The target was a DinB-like domain-containing protein from unclassified Actinomycetota.

Target sequence: MSRQEIARPAGYAPGVGALLSMMEDCRSRTLGEVDRVFPQSIDTPTTWSGNSVGSLLYHIAAIELDWLFADILEEEFPEDTAQWFPHDVREESGRLTPVGGDDLDRHRARLAWVRGYTRAALATLSDDDLGMDRPAGDDGSVTVEWILHHLLQHEAEHRGQLAEIRTSLQS

Starting minibinder sequence: LEELIARLPSQPTQMEARRQARKIERFLRREGYPEEERREYYREAVRYFDERFPASFADYLFS

Backbone model:
Amino acid sequence: MSRQEIARPAGYAPGVGALLSMMEDCRSRTLGEVDRVFPQSIDTPTTWSGNSVGSLLYHIAAIELDWLFADILEEEFPEDTAQWFPHDVREESGRLTPVGGDDLDRHRARLAWVRGYTRAALATLSDDDLGMDRPAGDDGSVTVEWILHHLLQHEAEHRGQLAEIRTSLQS
Amino acid sequence: LEELIARLPSQPTQMEARRQARKIERFLRREGYPEEERREYYREAVRYFDERFPASFADYLFS
């Protein structure tokens, strides 16, 4: 059995690097699920939620982009964001936008495009920056560290939904 | 402030509206507004979001 560890990659402050490694481990597992998706299953909505593998993958990427730029960096989205995210994150009903017509390579590329910015942004942070406050709606606040943890949990939760959909459709 | 408000599209997406709320909060913070005034303005931006979109601002953040 190989040793399992959370690496602290070179080029990052130790705490920042550990969080990035946790996010990359989560992404590796997400991509493992994507590799098992049959192309014809990508856009099939479930009867219990209406979500599809495709809509969940789009959503995972969109939420990472939004938190990274709006809250961590406090910067405008890149100019080419609309090419990757032409849809709003939710419909008027509150359901996730049903993204259709993208193949798995497009979904992998969207995830990678956002993660490239995440890696670049985290390389600019110190461990002290992890404690910086950001407003969180009402009177509350979150820290940058909390946001990174939230993105990890968010992806893991939706990966679980994606895996359930895949298993249901392909068993 | 007025310039930031003028940049908001008449029919913004949820991402655009959330980002505008964050830009306004940042502007007020940099201009030295007291925290309670900044929070009140931000709370009004959250109300705008909740009136306009099916998912609440909190649901958007944590979904």

All structures were generated by a model, and every effect on binding was predicted from them rather than measured.

## Trial 1: positions 42, 55 and 63

With p.Tyr42Val, p.Ala55His and p.Ser63Asp, the binder was predicted to bind worse than its parent, the starting design. Binder Tyr42 had rested against target Pro135, and Ala55 had grazed target Arg90. The binder's terminal Ser63 had hydrogen-bonded to target Arg90 and, through its backbone, to His59, His154 and His158. The variant could not be placed reliably, so its contacts were unknown, and the parent was kept.

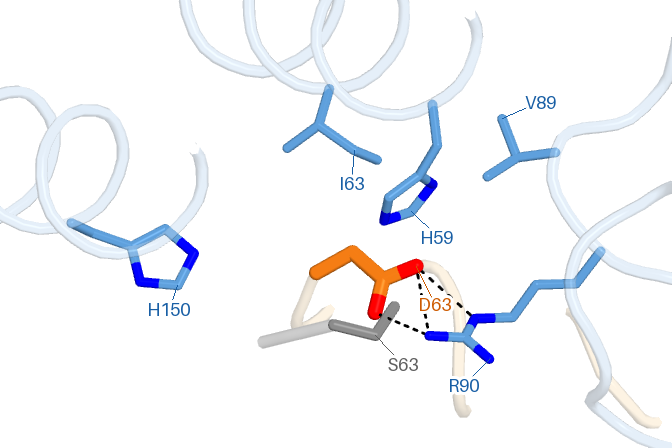
The p.Ser63Asp site near target His59, Arg90 and His150, with the old side chain gray, the new one orange and target residues blue. These views use one predicted model apiece and draw its polar contacts as dashes; the text goes by what most predictions agree on, which may be fewer bonds.

## Trial 2: positions 18, 19 and 23

Together, p.Arg18Ala, p.Arg19Asp and p.Lys23Tyr weakened predicted binding and were dropped. On binder helix 2, Arg18 had formed salt bridges with target Asp66 and Asp71, and Arg19 and Lys23 with target Glu76. No dependable complex emerged. Removing positive charge and adding a carboxylate probably suited this acidic surface poorly.

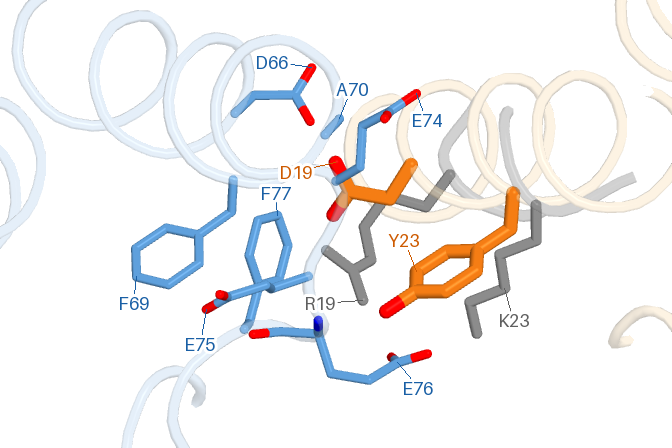
p.Arg19Asp and p.Lys23Tyr overlaid on the parent's pose, near target Glu75, Glu76 and Phe77.

## Trial 3: position 13

The p.Thr13Tyr variant was predicted to bind worse and was discarded. Binder Thr13, in the loop before helix 2, had only brushed target Asp88. That light contact did not explain why tyrosine left the binding mode uncertain.

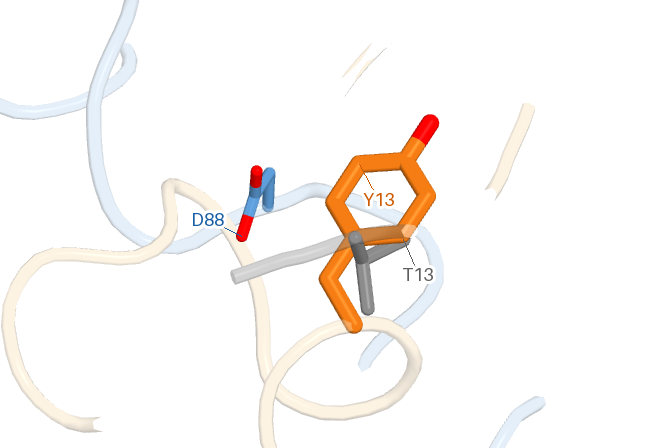
p.Thr13Tyr overlaid on the parent's pose, beside target Asp88.

## Trial 4: positions 15 and 19

Combining p.Met15Phe and p.Arg19Gln gave a design predicted to bind better, which became the parent. Binder Phe15 kept methionine's contacts with target Asp66, Phe77 and Val89 and also reached Ala62. Binder Gln19 gave up the salt bridge to target Glu76 and lay against Ala70 and Phe77. The aromatic ring may have filled this largely hydrophobic patch more fully, though neither mutation was tested alone.

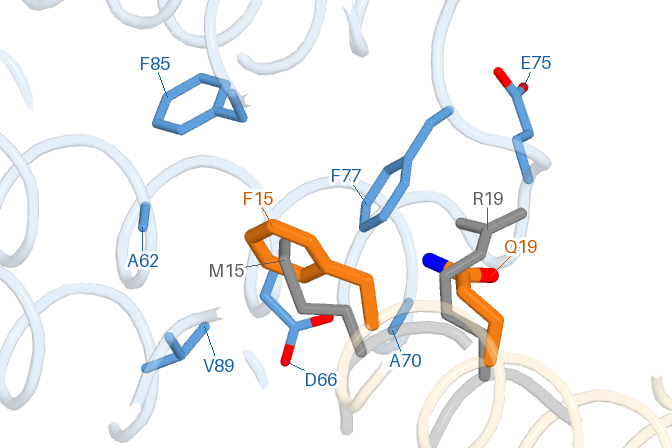
p.Met15Phe and p.Arg19Gln among target Ala62, Ala70, Phe77 and Val89.

## Trial 5: position 56

Predicted binding worsened with p.Ser56Gly, and the parent stayed. Neither residue at this site in binder helix 4 touched the target consistently. Hydrogen bonds rearranged elsewhere, and the one from the binder's Leu61 backbone to target His150 disappeared. Glycine may have loosened the helix, but the contacts offered no direct explanation.

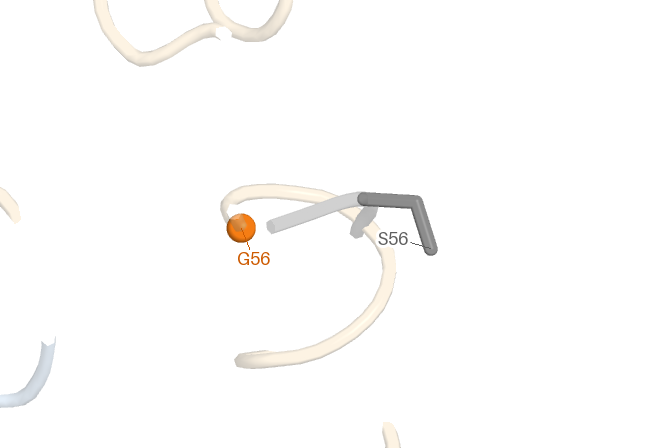
p.Ser56Gly, with no target residue close enough to draw.

## Trial 6: positions 29 and 43

A variant carrying p.Arg29Met and p.Arg43Glu was predicted to bind worse and was set aside. Binder Arg29 had paired with target Glu74, and binder Arg43, on helix 3, with target Asp139. Neutralizing one charge and reversing the other plausibly cost both attractions, although the new complex was too uncertain to inspect.

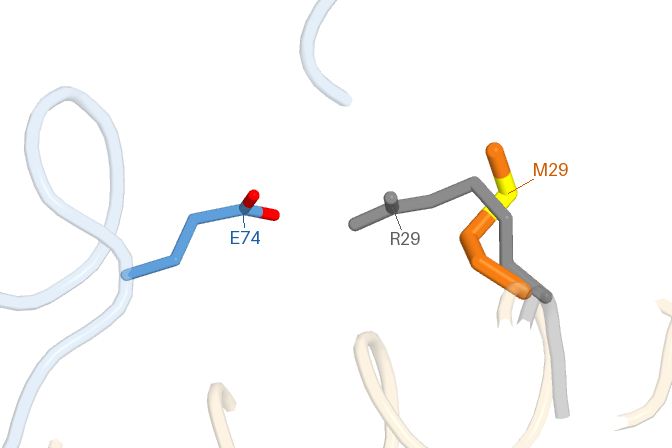
p.Arg29Met overlaid on the parent's pose, near target Glu74.

## Trial 7: position 54

The mutation p.Pro54Gly left predicted binding about the same and was not adopted. In the binder loop before helix 4, proline had lain along target Glu92, Ser93 and Gly94, whereas glycine only skimmed Glu92. The proline's contacts therefore seemed dispensable.

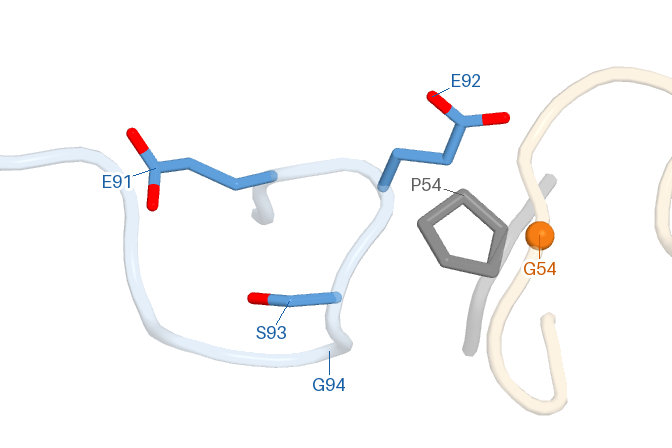
p.Pro54Gly beside target Glu91, Glu92, Ser93 and Gly94.

## Trial 8: positions 21, 25 and 56

With p.Ala21Val, p.Glu25Gln and p.Ser56Gly, the design was predicted to bind far better, and all three were carried forward. Binder Glu25 had sat near the like charge of target Glu74. Neutral Gln25 still touched target Pro135 and added a hydrogen bond to the Gly137 backbone. Binder Val21 made no lasting target contact, and Gly56 lightly met target Arg90 and Gly94. Relief of repulsion was a plausible cause, especially as p.Ser56Gly alone had been unfavorable, but the glutamine's contribution was not isolated.

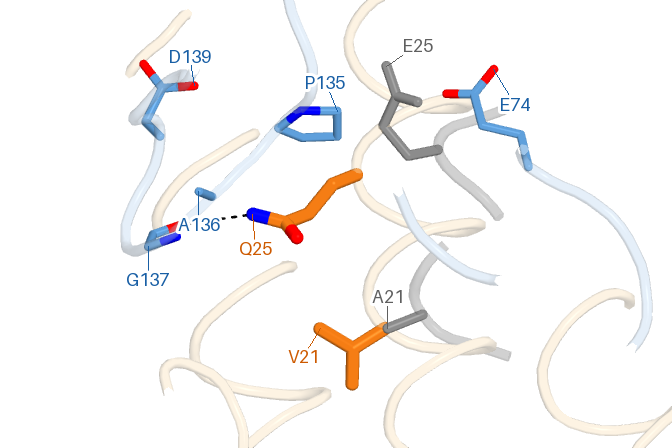
p.Glu25Gln and p.Ala21Val, with target Glu74, Pro135 and Gly137.

## Trial 9: positions 19, 35 and 42

The set p.Gln19Lys, p.Glu35Gly and p.Tyr42Ile was predicted to bind worse, leaving the parent in place. Binder Lys19 traded a hydrogen bond to the target's Glu75 backbone for a salt bridge to Glu76, which binder Lys23 lost. Binder Gly35 removed a like charge near target Asp139, but Ile42 retained little of tyrosine's contact with target Gly137 and Asp138. Lost packing, or glycine's destabilizing effect on helix 3, may have outweighed that relief.

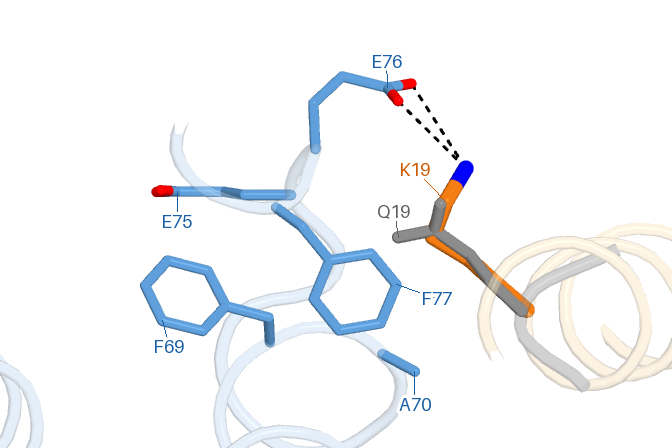
p.Gln19Lys near target Ala70, Glu75, Glu76 and Phe77.

## Trial 10: position 13

Introducing p.Thr13Glu gave a design predicted to bind far worse, and threonine was retained. The slight contact with target Asp88 gave way to an unresolved binding mode. Charge repulsion was possible, but neutral tyrosine had also fared poorly, so the binder may need threonine's compact shape at the start of helix 2.

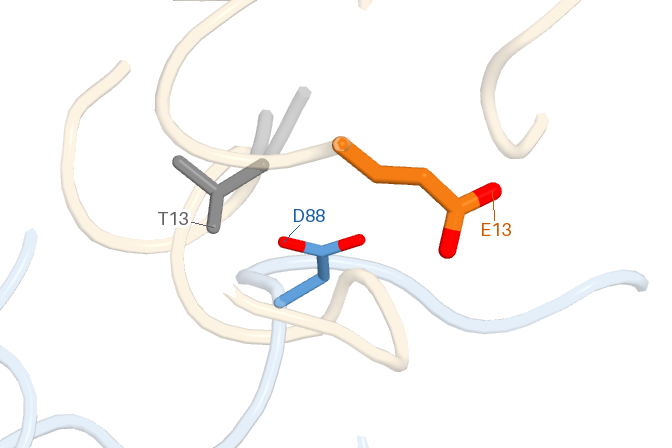
p.Thr13Glu overlaid on the parent's pose, beside target Asp88.

## Trial 11: position 22

On its own, p.Arg22Ser made predicted binding far worse and was rejected. Binder Arg22 had formed a salt bridge with target Asp71, while the short serine merely touched Ala70. The binder shifted, and its Phe15 lost target Ala62, Leu65 and Asp66. The arginine apparently held helix 2 in register.

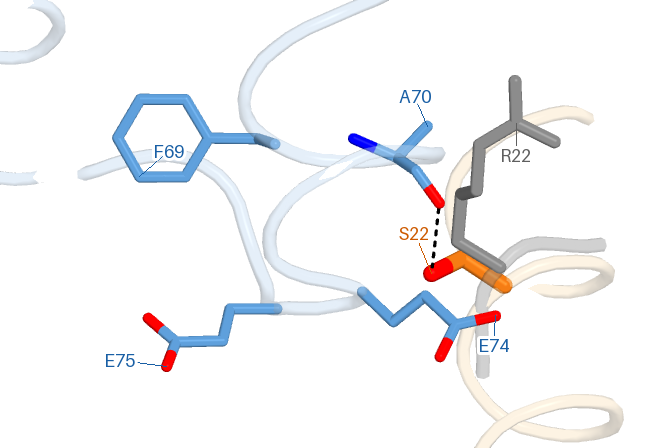
p.Arg22Ser near target Ala70 and Glu74, with the parent overlaid on the new pose.

## Trial 12: positions 14 and 54

The pair p.Gln14Glu and p.Pro54Lys was predicted to bind about as well as the parent, which was kept. Binder Glu14 preserved the hydrogen bonds with target Asp88 and the Val89 and Arg90 backbone, perhaps offsetting its unfavorable charge beside Asp88. Binder Lys54 touched target Glu92 without forming a salt bridge and lost proline's contact with Glu91.

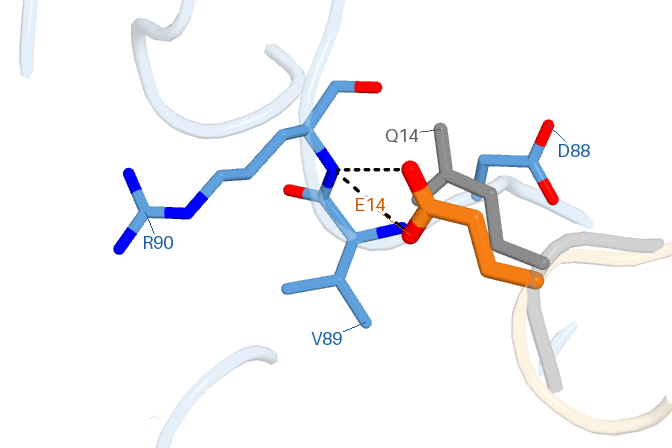
p.Gln14Glu against target Asp88, Val89 and Arg90.

## Trial 13: positions 22, 26 and 60

When p.Arg22Leu, p.Arg26Pro and p.Tyr60Phe were combined, predicted binding was worse, and none was kept. Binder Leu22 exchanged the salt bridge to target Asp71 for contacts with Ala70, Glu76 and Phe77. Binder Pro26, a likely helix breaker, lost arginine's bonds to target Glu74 and the Ala70 backbone. Binder Phe60 lacked the hydroxyl that had bonded to target Asp66. The binder moved, suggesting that nonpolar contact could not replace these directional interactions.

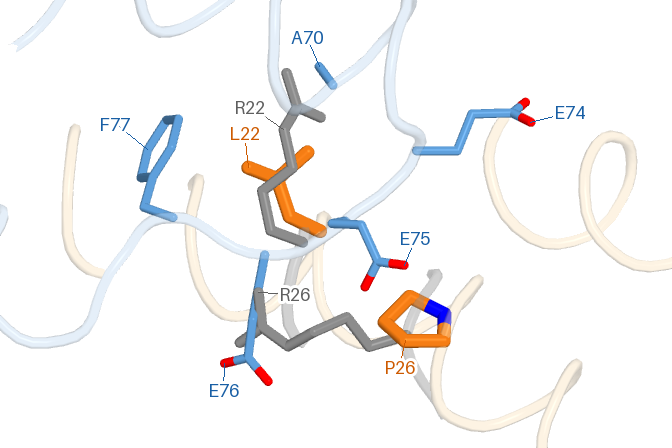
p.Arg22Leu and p.Arg26Pro near target Ala70, Glu74 and Phe77, with the parent overlaid on the new pose.

## Trial 14: position 63

Carrying p.Ser63Asp alone, the design was predicted to bind better and became the parent. Serine's hydrogen bond to target Arg90 became a salt bridge. Binder Asp63 also gained contact with target His59 and a backbone hydrogen bond to Trp67, while still engaging Ile63 and His150. An acid evidently suited this basic spot, so the loss in trial 1 may have come from the accompanying mutations or the different parent.

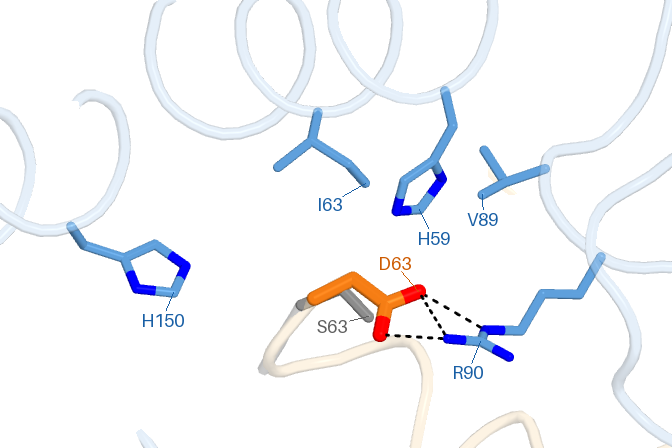
p.Ser63Asp among target His59, Ile63, Arg90 and His150.

## Trial 15: positions 22, 43 and 60

The combination of p.Arg22Tyr, p.Arg43Lys and p.Tyr60Ile was predicted to bind far worse and went no further. Binder Tyr22 lay against target Ala70 and Glu74 instead of pairing with Asp71, and the shorter Lys43 lost the salt bridge to target Asp138. Binder Ile60 gave up target Ile63, Asp66 and Val89 for a backbone hydrogen bond to Arg90. As with every replacement of Arg22, the binder shifted and its Phe15 lost contact.

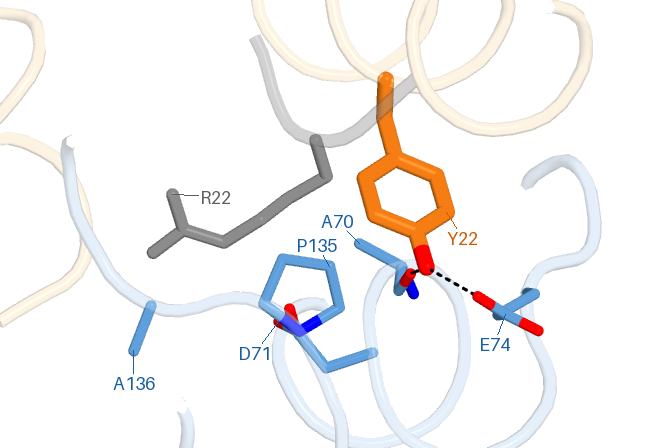
p.Arg22Tyr near target Ala70, Asp71 and Glu74.

## Trial 16: position 20

Predicted binding was essentially unchanged by p.Gln20Glu, so the parent stood. Neither side chain at this helix 2 position engaged the target, which probably made the added charge harmless.

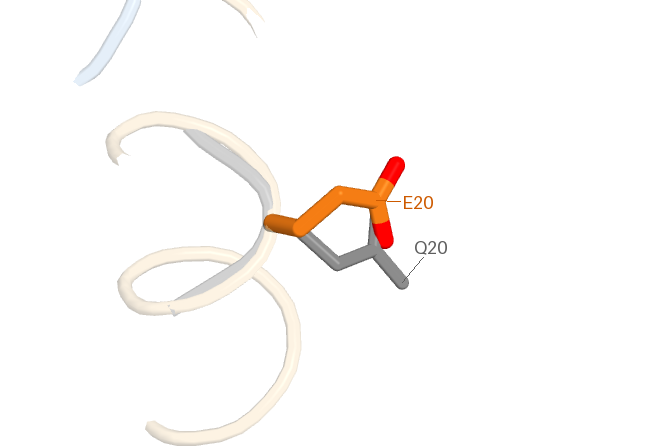
p.Gln20Glu, with no target residue within drawing range.

## Trial 17: positions 18, 26 and 42

With p.Arg18Ser, p.Arg26Lys and p.Tyr42Leu, the binder was predicted to bind far worse, and the variant was dropped. Binder Arg18 had lain across target Asp66 and Trp67 and paired with Asp71. Binder Arg26 had engaged target Ala70, Glu74 and Pro135, and Tyr42 had covered target Gly137 and Asp138. No credible placement was found, as in the earlier trial that removed Arg18, but the loss could not be assigned to one mutation.

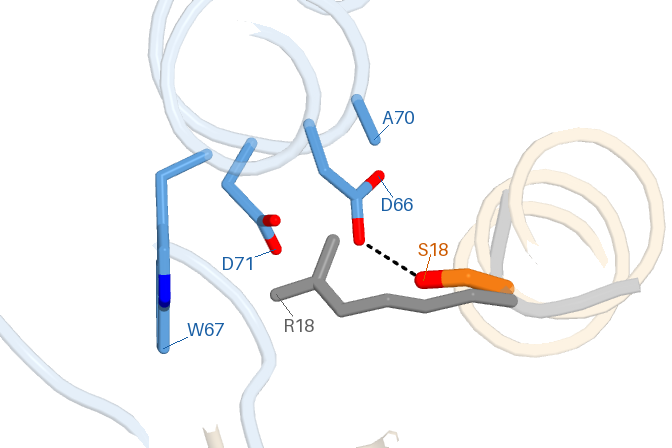
p.Arg18Ser beside target Asp66, Trp67 and Asp71.

## Trial 18: position 54

Tried on the current parent, p.Pro54Gly was predicted to bind better and was adopted. Binder Pro54 had contacted target Glu91 and Glu92, while glycine only brushed Glu92, so the contacts did not explain the gain. Since this mutation had been neutral in trial 7, extra loop flexibility may have helped only alongside later changes such as Gly56 and Asp63.

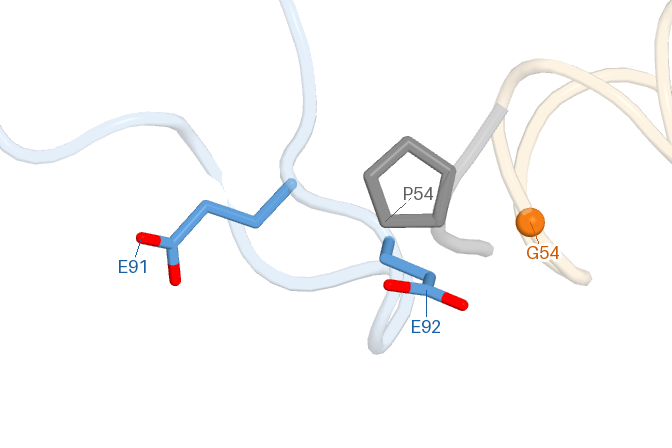
p.Pro54Gly beside target Glu91 and Glu92.

## Trial 19: positions 19 and 63

The mutations p.Gln19Phe and p.Asp63Ser together worsened predicted binding and were not kept. Binder Phe19 added contact with target Glu76 but lost the hydrogen bond to the Glu75 backbone, and binder Lys23 lost its salt bridge to Glu76. Binder Ser63 reduced the salt bridge with target Arg90 to a hydrogen bond. That reversal probably contributed, given trial 14, leaving the effect of Phe19 uncertain.

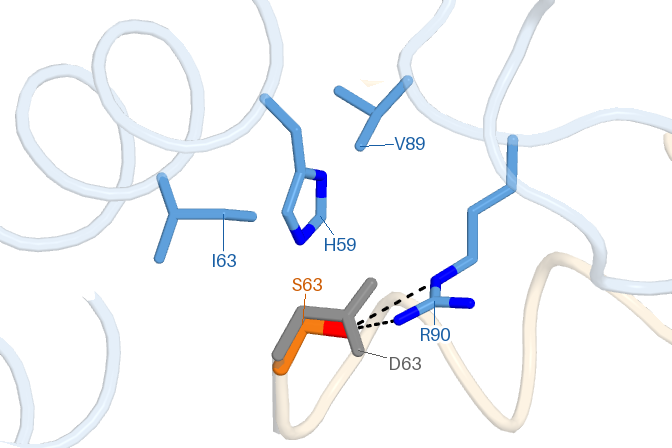
p.Asp63Ser near target His59, Ile63 and Arg90.

## The resulting design

The best design came from trial 18 and was predicted to bind far better than the start, with a confidently modelled interface. It carried p.Met15Phe, p.Arg19Gln, p.Ala21Val, p.Glu25Gln, p.Pro54Gly, p.Ser56Gly and p.Ser63Asp.

Final sequence: LEELIARLPSQPTQFEARQQVRKIQRFLRREGYPEEERREYYREAVRYFDERFGAGFADYLFD

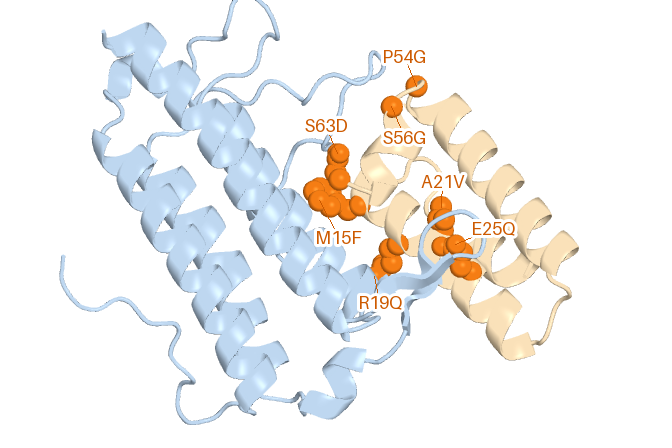
The final complex, with the target pale blue, the binder pale orange and side chains that differ from the start as orange spheres.

## What the predictions favored

The predictions favored a binder that met the target's acidic surface with arginines. Binder Arg22, paired with target Asp71, had the clearest support. Binder Arg18, Arg26, Arg29 and Arg43 formed further salt bridges to target Asp71, Glu74, Asp139 and Asp138, respectively, but were changed only in combinations. At the binder's terminus the preference reversed, with Asp63 favored beside target Arg90.

Around these charges, the favored designs placed aromatic Phe15 against target Ala62, Leu65, Phe77 and Val89, and neutral glutamines at 19 and 25 within hydrogen-bonding reach of the target backbone, though none of these was tested alone. They kept Tyr60 on target Asp66 and Tyr42 on target Gly137 and Asp138. Glycines at binder positions 54 and 56 were favorable only in some backgrounds.

The predictions argued against replacing binder Arg22, putting tyrosine or glutamate in place of Thr13, and stripping positive charge or tyrosine contacts from the binding face. Added acid was tolerated away from the target at position 20, and at position 14 in a variant that preserved its hydrogen bonds.